# Fitting a minibinder to a methionine-rich helix and its flanking loops

The surface covered by this binder was a methionine-rich helix flanked by an N-terminal loop and a C-terminal loop. It was largely hydrophobic, with some polar side chains along the helix and exposed backbone in the loops. It belonged to the bacterial nucleoid-associated protein H2064_02350, and the binder was a three-helix minibinder of 69 residues.

Target sequence: MKLPGNMKSMMKQAEKMKQQMEQLQEKAGEEIIEVSSGGGMVKVSAKAKGEILSITIEDEIIESKDKEMMQDLIQAAINESLEKGKVTIKETMNKAAAAMGIPPGLL

Starting binder sequence: GPTKKQLLRRHLDSLLAEVRAGATPGDEDAQQGVAFLDYIMEALDEAETDDEVIQLAYLALVFFARRRA

Here is the predicted structure of the unmutated complex.
């Protein structure tokens, strides 16, 4: 098979575009995700990439002395923040890929 | 769900079909497109990581973007 002329130049350009998209993915990972559980009794702030920034627990749930409920609400909020973060990054990357003509899911 | 390799293969197959459907006899531009897609499909068969698959996706993108410029 005969390759197009200037294949080395095309590979260099492709690498540069890949690096630019990796930078976009990194920036998307810095977006702030805020979720809550228990009607607002537990609130979690996180970066989309999965870094938990803060957990806020209202006095009402603490005063209830229901350790299991508090743990469940914290776990639920954290798990939701992680899932929303993944979705946020995926949607950002899919939108950018679509603008360039790349099928969704490849990046 | 489909792997990144499967996703890229489906995309390349679609591009190949488009290039062939628009080609006329002696069309050097279409011949280069088919040759390039054959090359990328062969490289895709040998790819072992998602990173390698993603690199091939960008290479295909650059090739077709240059043809439209």
């Amino acid at each position: 098979m005969k390759l197009p002329g200037n294949m080395k130049s095309m590979m260099k350009q492709a690498e540069k575009m890949k690096q630019q998209m990796e930078q976009l993915q990194e920036k998307a990972g810095e977006e702030i995700i805020e979720v809550s559980s228990g009607g607002g009794m537990v609130k979690v702030s996180a970066k989309a990439k999965g870094e938990i920034l803060s957990i806020t627990i209202e006095d009402e749930i603490i005063e209830s002395k229901d350790k299991e409920m508090m743990q469940d609400l914290i776990q639920a909020a954290i798990n939701e923040s992680l899932e929303k973060g993944k979705v946020t990054i995926k949607e950002t990357m899919n939108k950018a890929a679509a603008a360039m003509g790349i099928p969704p899911g490849l990046l | 769900g489909p792997t990144k390799k499967q996703l890229l293969r489906r995309h390349l197959d679609s591009l190949l079909a488009e290039v062939r459907a628009g080609a006329t006899p002696g069309d050097e531009d279409a011949q280069q497109g088919v040759a390039f897609l054959d090359y990328i499909m062969e490289a895709l068969d040998e790819a072992e990581t998602d990173d390698e698959v993603i690199q091939l996706a960008y290479l295909a993108l650059v090739f077709f973007a240059r043809r439209r410029a």

All structures and binding effects described here were predicted by computer, and none was measured. Each variant was made from, and compared with, the parent sequence, meaning the best design up to that point. Mutated positions always refer to the binder.

## Around the C-terminal loop

The first variant carried L to I at position 61, in helix 3, and its predicted binding paralleled that of the parent sequence. Leucine had rested against target M17, M100 and I102. Isoleucine kept only I102, while binder I54 picked up target L107. The new contact may have offset the losses, or the lost contacts may have mattered little. The mutation was not kept.

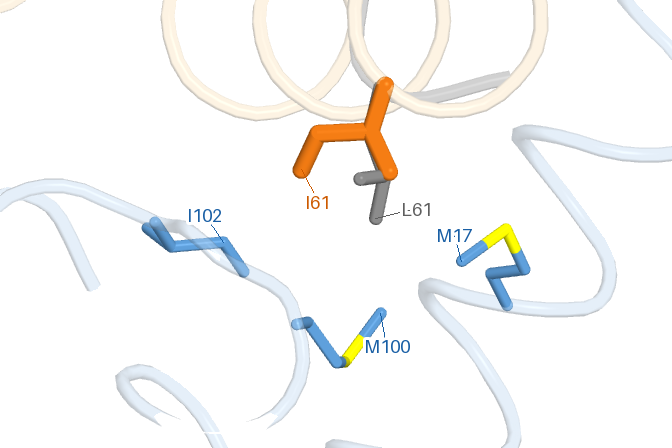
L to I at position 61 beside target M17, M100 and I102, with the old side chain gray, the new one orange and target residues blue. In every panel, a dashed line is a polar contact in that particular model; some don't hold up in repeat predictions, and the text doesn't count them.

Per the model, K to L at position 4 together with A to I at position 35 probably lowered affinity. Binder K4, in helix 1, had hydrogen-bonded to the backbone of target G105 and L106 and leaned on L106. Binder A35, in helix 2, had only grazed target M1 and K2. The variant could not be placed reliably and was dropped. A leucine side chain cannot donate hydrogen bonds, a plausible cause, although the two mutations were not separated.

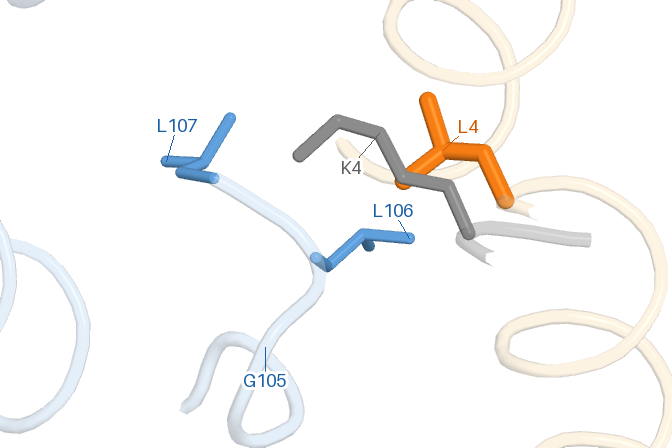
K to L at position 4, with target G105, L106 and L107.

The modeling suggested that L to I at position 8 loosened binding relative to the parent sequence, which was retained. Binder L8, in helix 1, had lain against target L106, and the variant had no dependable pose. Isoleucine is about as hydrophobic as leucine but branches closer to the backbone, so side-chain shape or helix preference may have mattered.

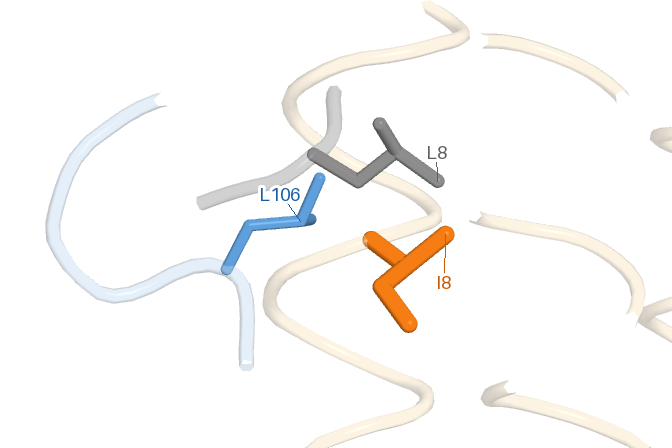
L to I at position 8, with target L106.

At the same site, L to H at position 8 seemed to hurt predicted binding severely and was discarded. A polar ring replaced the aliphatic partner of target L106, and the model found no convincing arrangement for the complex. Taken with the isoleucine result, this suggested a site sensitive to both shape and polarity.

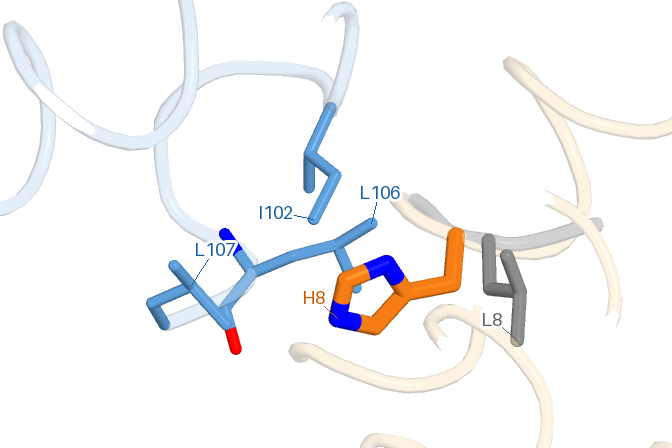
L to H at position 8, with the variant overlaid on the earlier design's pose, near target I102, L106 and L107.

## The target helix and the loops on either side

The variant with D to Y at position 51 and R to H at position 66 looked, in the prediction, like a worse binder than the parent sequence. Both sites lay in helix 3. Binder D51 had formed a salt bridge with target K18, though close to the like charge of target E22. Binder R66 had hydrogen-bonded to target S9 and Q13 and touched M10. Tyrosine lacks aspartate's charge and histidine lacks arginine's reach, so either could have been responsible. No trustworthy pose emerged, and neither mutation was kept.

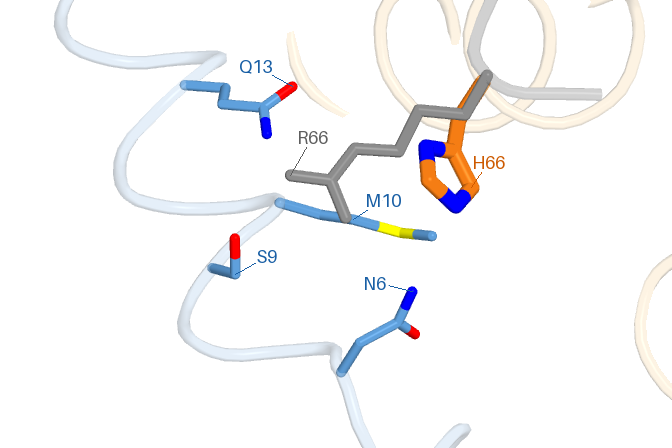
R to H at position 66, with target N6, S9, M10 and Q13.

With V to H at position 62, the variant underperformed the parent sequence in computed binding and was set aside. This valine in helix 3 had nestled among target M10, Q13 and A14. The new pose was uncertain, but a larger, more polar ring probably fitted poorly where the helices met.

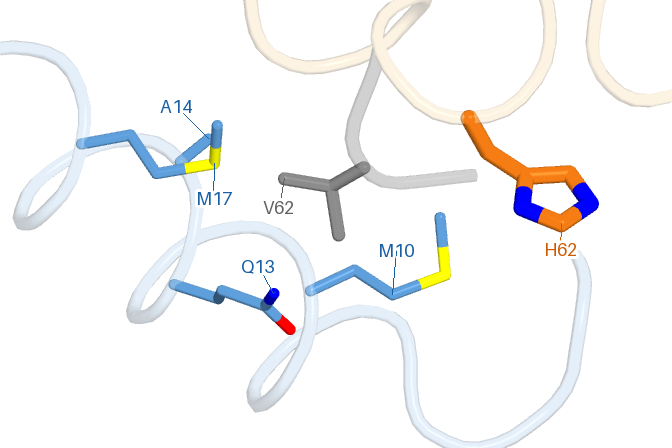
V to H at position 62, with the variant overlaid on the earlier design's pose, near target M10, Q13, A14 and M17.

According to the model, L to K at position 59 probably did not alter affinity. This leucine in helix 3 had contacted target M7, M10, M11 and A14, whereas lysine found no lasting partner and the pose shifted. Binder E18 met target M1, binder D29 met target G5, and binder F36 exchanged target M10 for M11, while binder Y39 lost target M1 and L3. The shift may have avoided burying a charge and supplied compensating contacts, so a similar outcome concealed a different interface. The parent sequence stayed as it was.

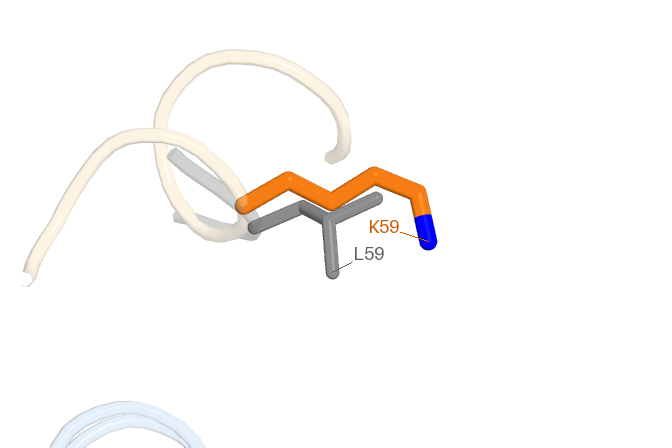
L to K at position 59, with the old binder overlaid on the new pose and no target residue near enough to draw.

Back in helix 1, the modeling suggested that K to V at position 4 loosened binding. The variant had no reliable placement and was not kept. Because this mutation came alone, it gave cleaner evidence that the lysine mattered, probably through hydrogen bonds to the backbone of target G105 and L106 that a short, nonpolar side chain could not make.

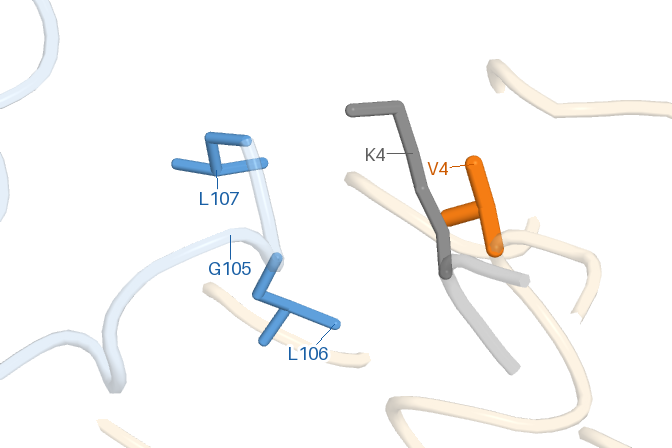
K to V at position 4, with target G105, L106 and L107.

Combining K to A at position 4 with I to L at position 54 seemed to hurt predicted binding, and the pair was dropped. Alanine removed the amino group that had reached the target's C-terminal loop, and leucine reshaped a helix 3 residue that had lain against target K18. The complex could not be modeled with confidence. The result agreed with the other replacements of binder K4, but the effect of position 54 remained unknown.

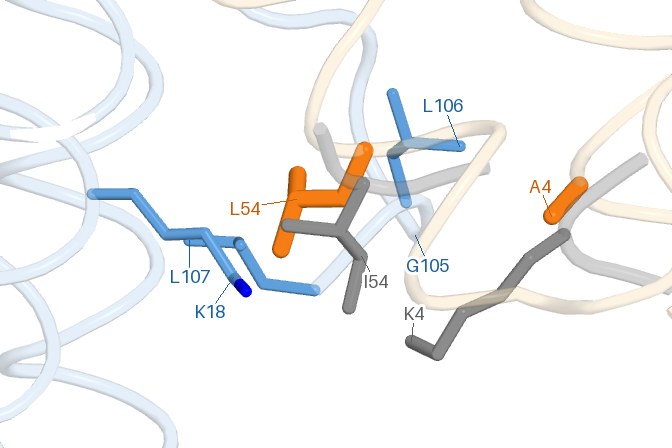
K to A at position 4 and I to L at position 54, with target K18, G105, L106 and L107.

The variant with E to M at position 42 looked like neither a better nor a worse binder than the parent sequence in the model. This glutamate in helix 2 had only brushed target M1, and methionine made no persistent contact. Added hydrophobicity at the rim apparently achieved little without a surface to settle on. Glutamate was retained.

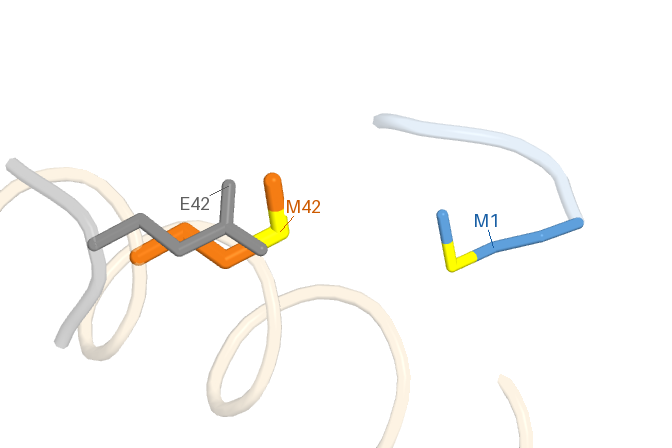
E to M at position 42, with target M1.

The variant with L to P at position 59 underperformed the parent sequence in predicted binding and was rejected. No secure pose replaced the one in which leucine had met target M7, M10, M11 and A14. Since lysine had been tolerated here, lost packing alone was an unlikely explanation. Proline lacks the backbone amide hydrogen that a helix uses, and it probably disturbed helix 3 itself.

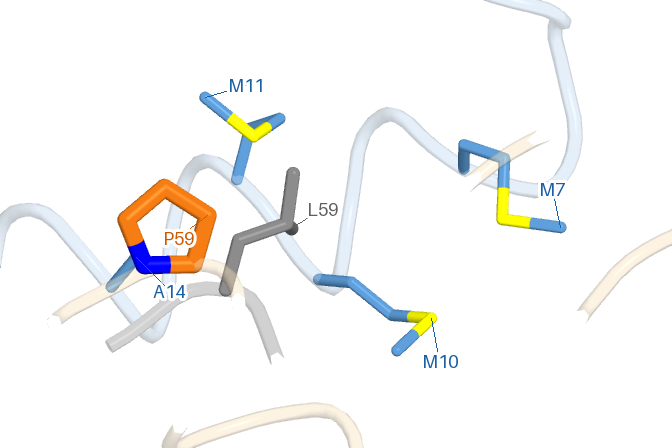
L to P at position 59, with target M7, M10, M11 and A14.

## The loop glycines and the neighboring helix surface

Per the model, F to Q at position 36 probably boosted affinity. This phenylalanine in helix 2 had covered target P4, M7 and M10. Glutamine stayed against M7 and M10 and added a hydrogen bond to the backbone of target G5. Elsewhere, binder Y39 gained target P4 and M11, and binder L61 gained target G101. Glutamine may have suited this boundary between helix and loop because its methylene groups can lie against methionines while its amide binds exposed backbone. This variant became the parent sequence.

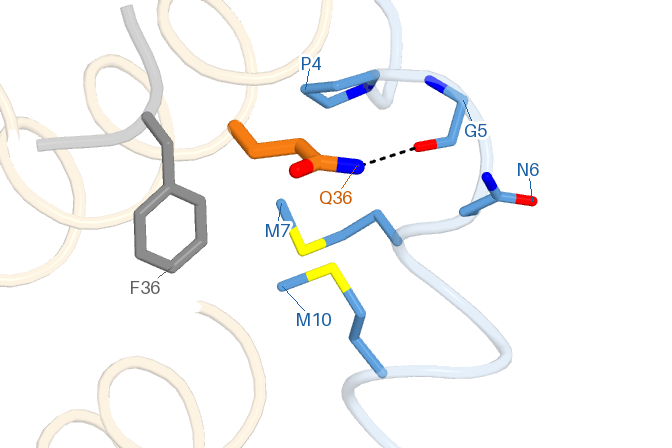
F to Q at position 36, with target P4, G5, N6, M7 and M10.

The modeled complex suggested that Q to D at position 55 with F to R at position 64, both in helix 3, tightened binding. Binder Q55 had only skimmed target A14, E15 and K18, whereas aspartate lay against K18 and formed a salt bridge with it. Binder F64 had lacked a stable target partner, whereas arginine hydrogen-bonded to the backbone of target G101, although binder L61 lost its contact there. Either new polar interaction could have explained the gain. Both mutations were carried forward.

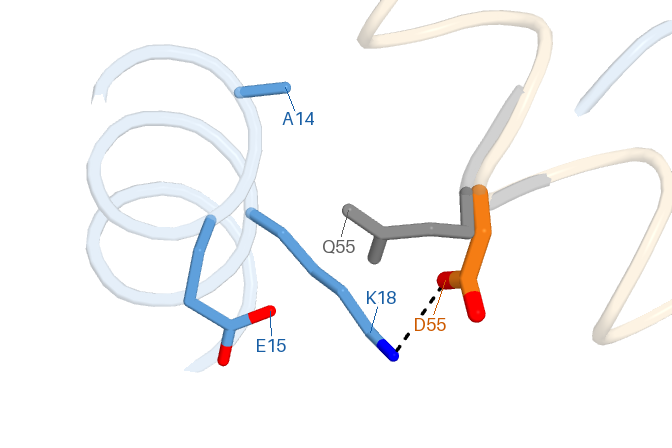
Q to D at position 55, with target A14, E15 and K18.

Next, R to Q at position 64 seemed not to matter for predicted binding. Glutamine preserved the hydrogen bond to the backbone of target G101, while binder I54 lost touch with target L107. A positive charge therefore appeared unnecessary at position 64, where a neutral donor served about as well. The parent sequence kept arginine.

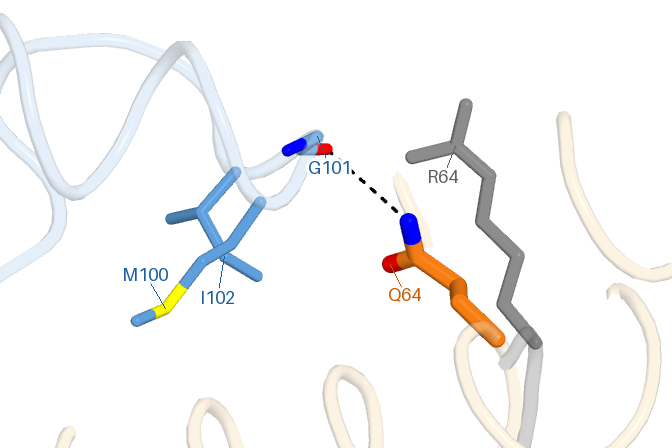
R to Q at position 64, with target M100, G101 and I102.

The variant with L to A at position 61 looked like a better binder than the parent sequence in the prediction. Alanine gave up target M100 but held M17 and I102. Around it, binder Y58, V62 and R64 gained packing against target I102, M17 and G101, respectively. The small side chain may have let helix 3 settle closer, which would also explain why isoleucine, as bulky as leucine, had made no difference in the earlier background. Alanine joined the parent sequence.

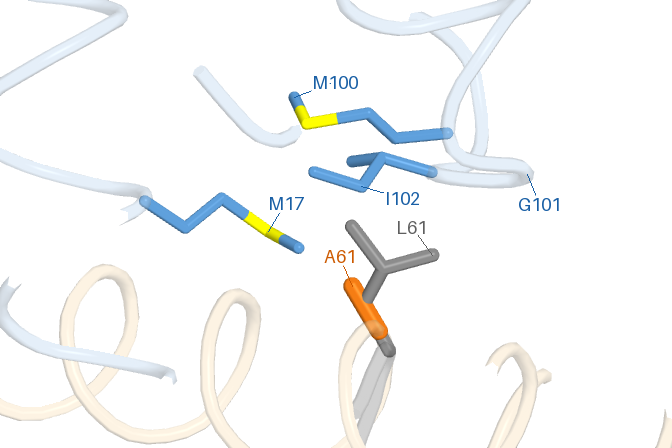
L to A at position 61, with target M17, M100, G101 and I102.

With L to P at position 7 and Q to L at position 36, computed binding fell short of that of the parent sequence. Binder L7 had touched target G105 and L106, but proline kept only L106. Leucine at position 36 still met target P4, M7 and M10, without glutamine's hydrogen bond to G5. Binder K4 also lost its hydrogen bond to target G105, and binder A35 lost target P4. Distortion of helix 1, the missing amide, or both could have been responsible, and neither mutation was kept.

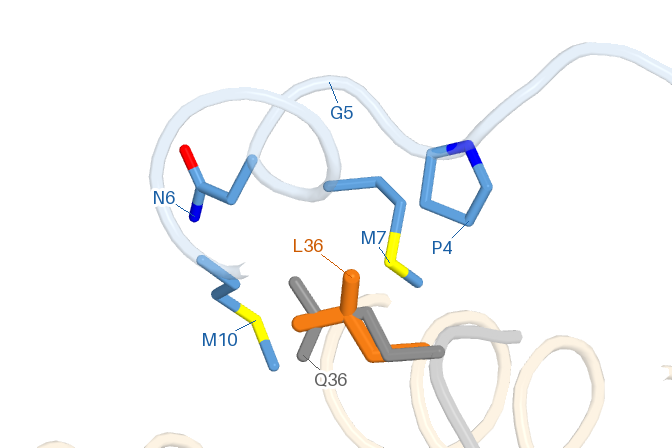
Q to L at position 36, with target P4, G5, N6, M7 and M10.

## The whole interface

The best design overall carried F to Q at position 36, Q to D at position 55, L to A at position 61 and F to R at position 64. Its predicted binding was far better than that of the starting design, and its interface was modeled with confidence.

Final binder sequence: GPTKKQLLRRHLDSLLAEVRAGATPGDEDAQQGVAQLDYIMEALDEAETDDEVIDLAYLAAVFRARRRA

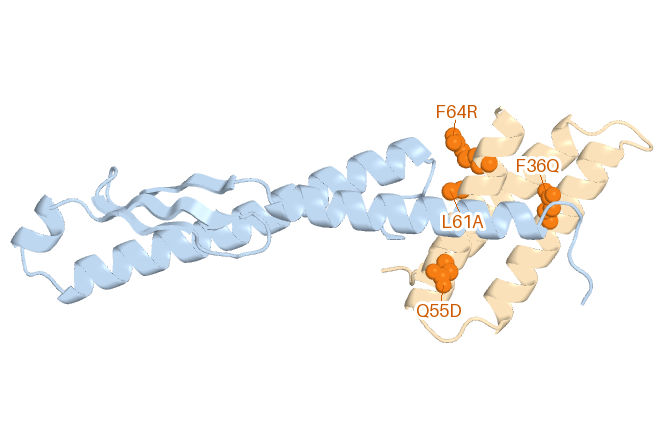
The whole final complex, with the target pale blue, the binder pale orange and side chains that differ from the start as orange spheres.

The predictions favored a hydrophobic center with polar contacts around it. Binder Y58, L59, V62 and F63 lined the target helix, binder Y39 reached the N-terminal loop, and binder L7, L8 and H11 met the C-terminal loop. Fit appeared to count for more than bulk, with leucine preferred at position 8, alanine at 61 and valine over histidine at 62.

At the edges, the predictions favored side chains able to hydrogen-bond to loop backbone: lysine at binder position 4, glutamine at 36, and either arginine or glutamine at 64. Binder D55 paired with target K18, and binder R66 with target S9 and Q13, although neither position was tested alone. The changes to avoid, by these predictions, were nonpolar replacements for binder K4, isoleucine or especially histidine at position 8, histidine at 62, and proline within the contacting helices.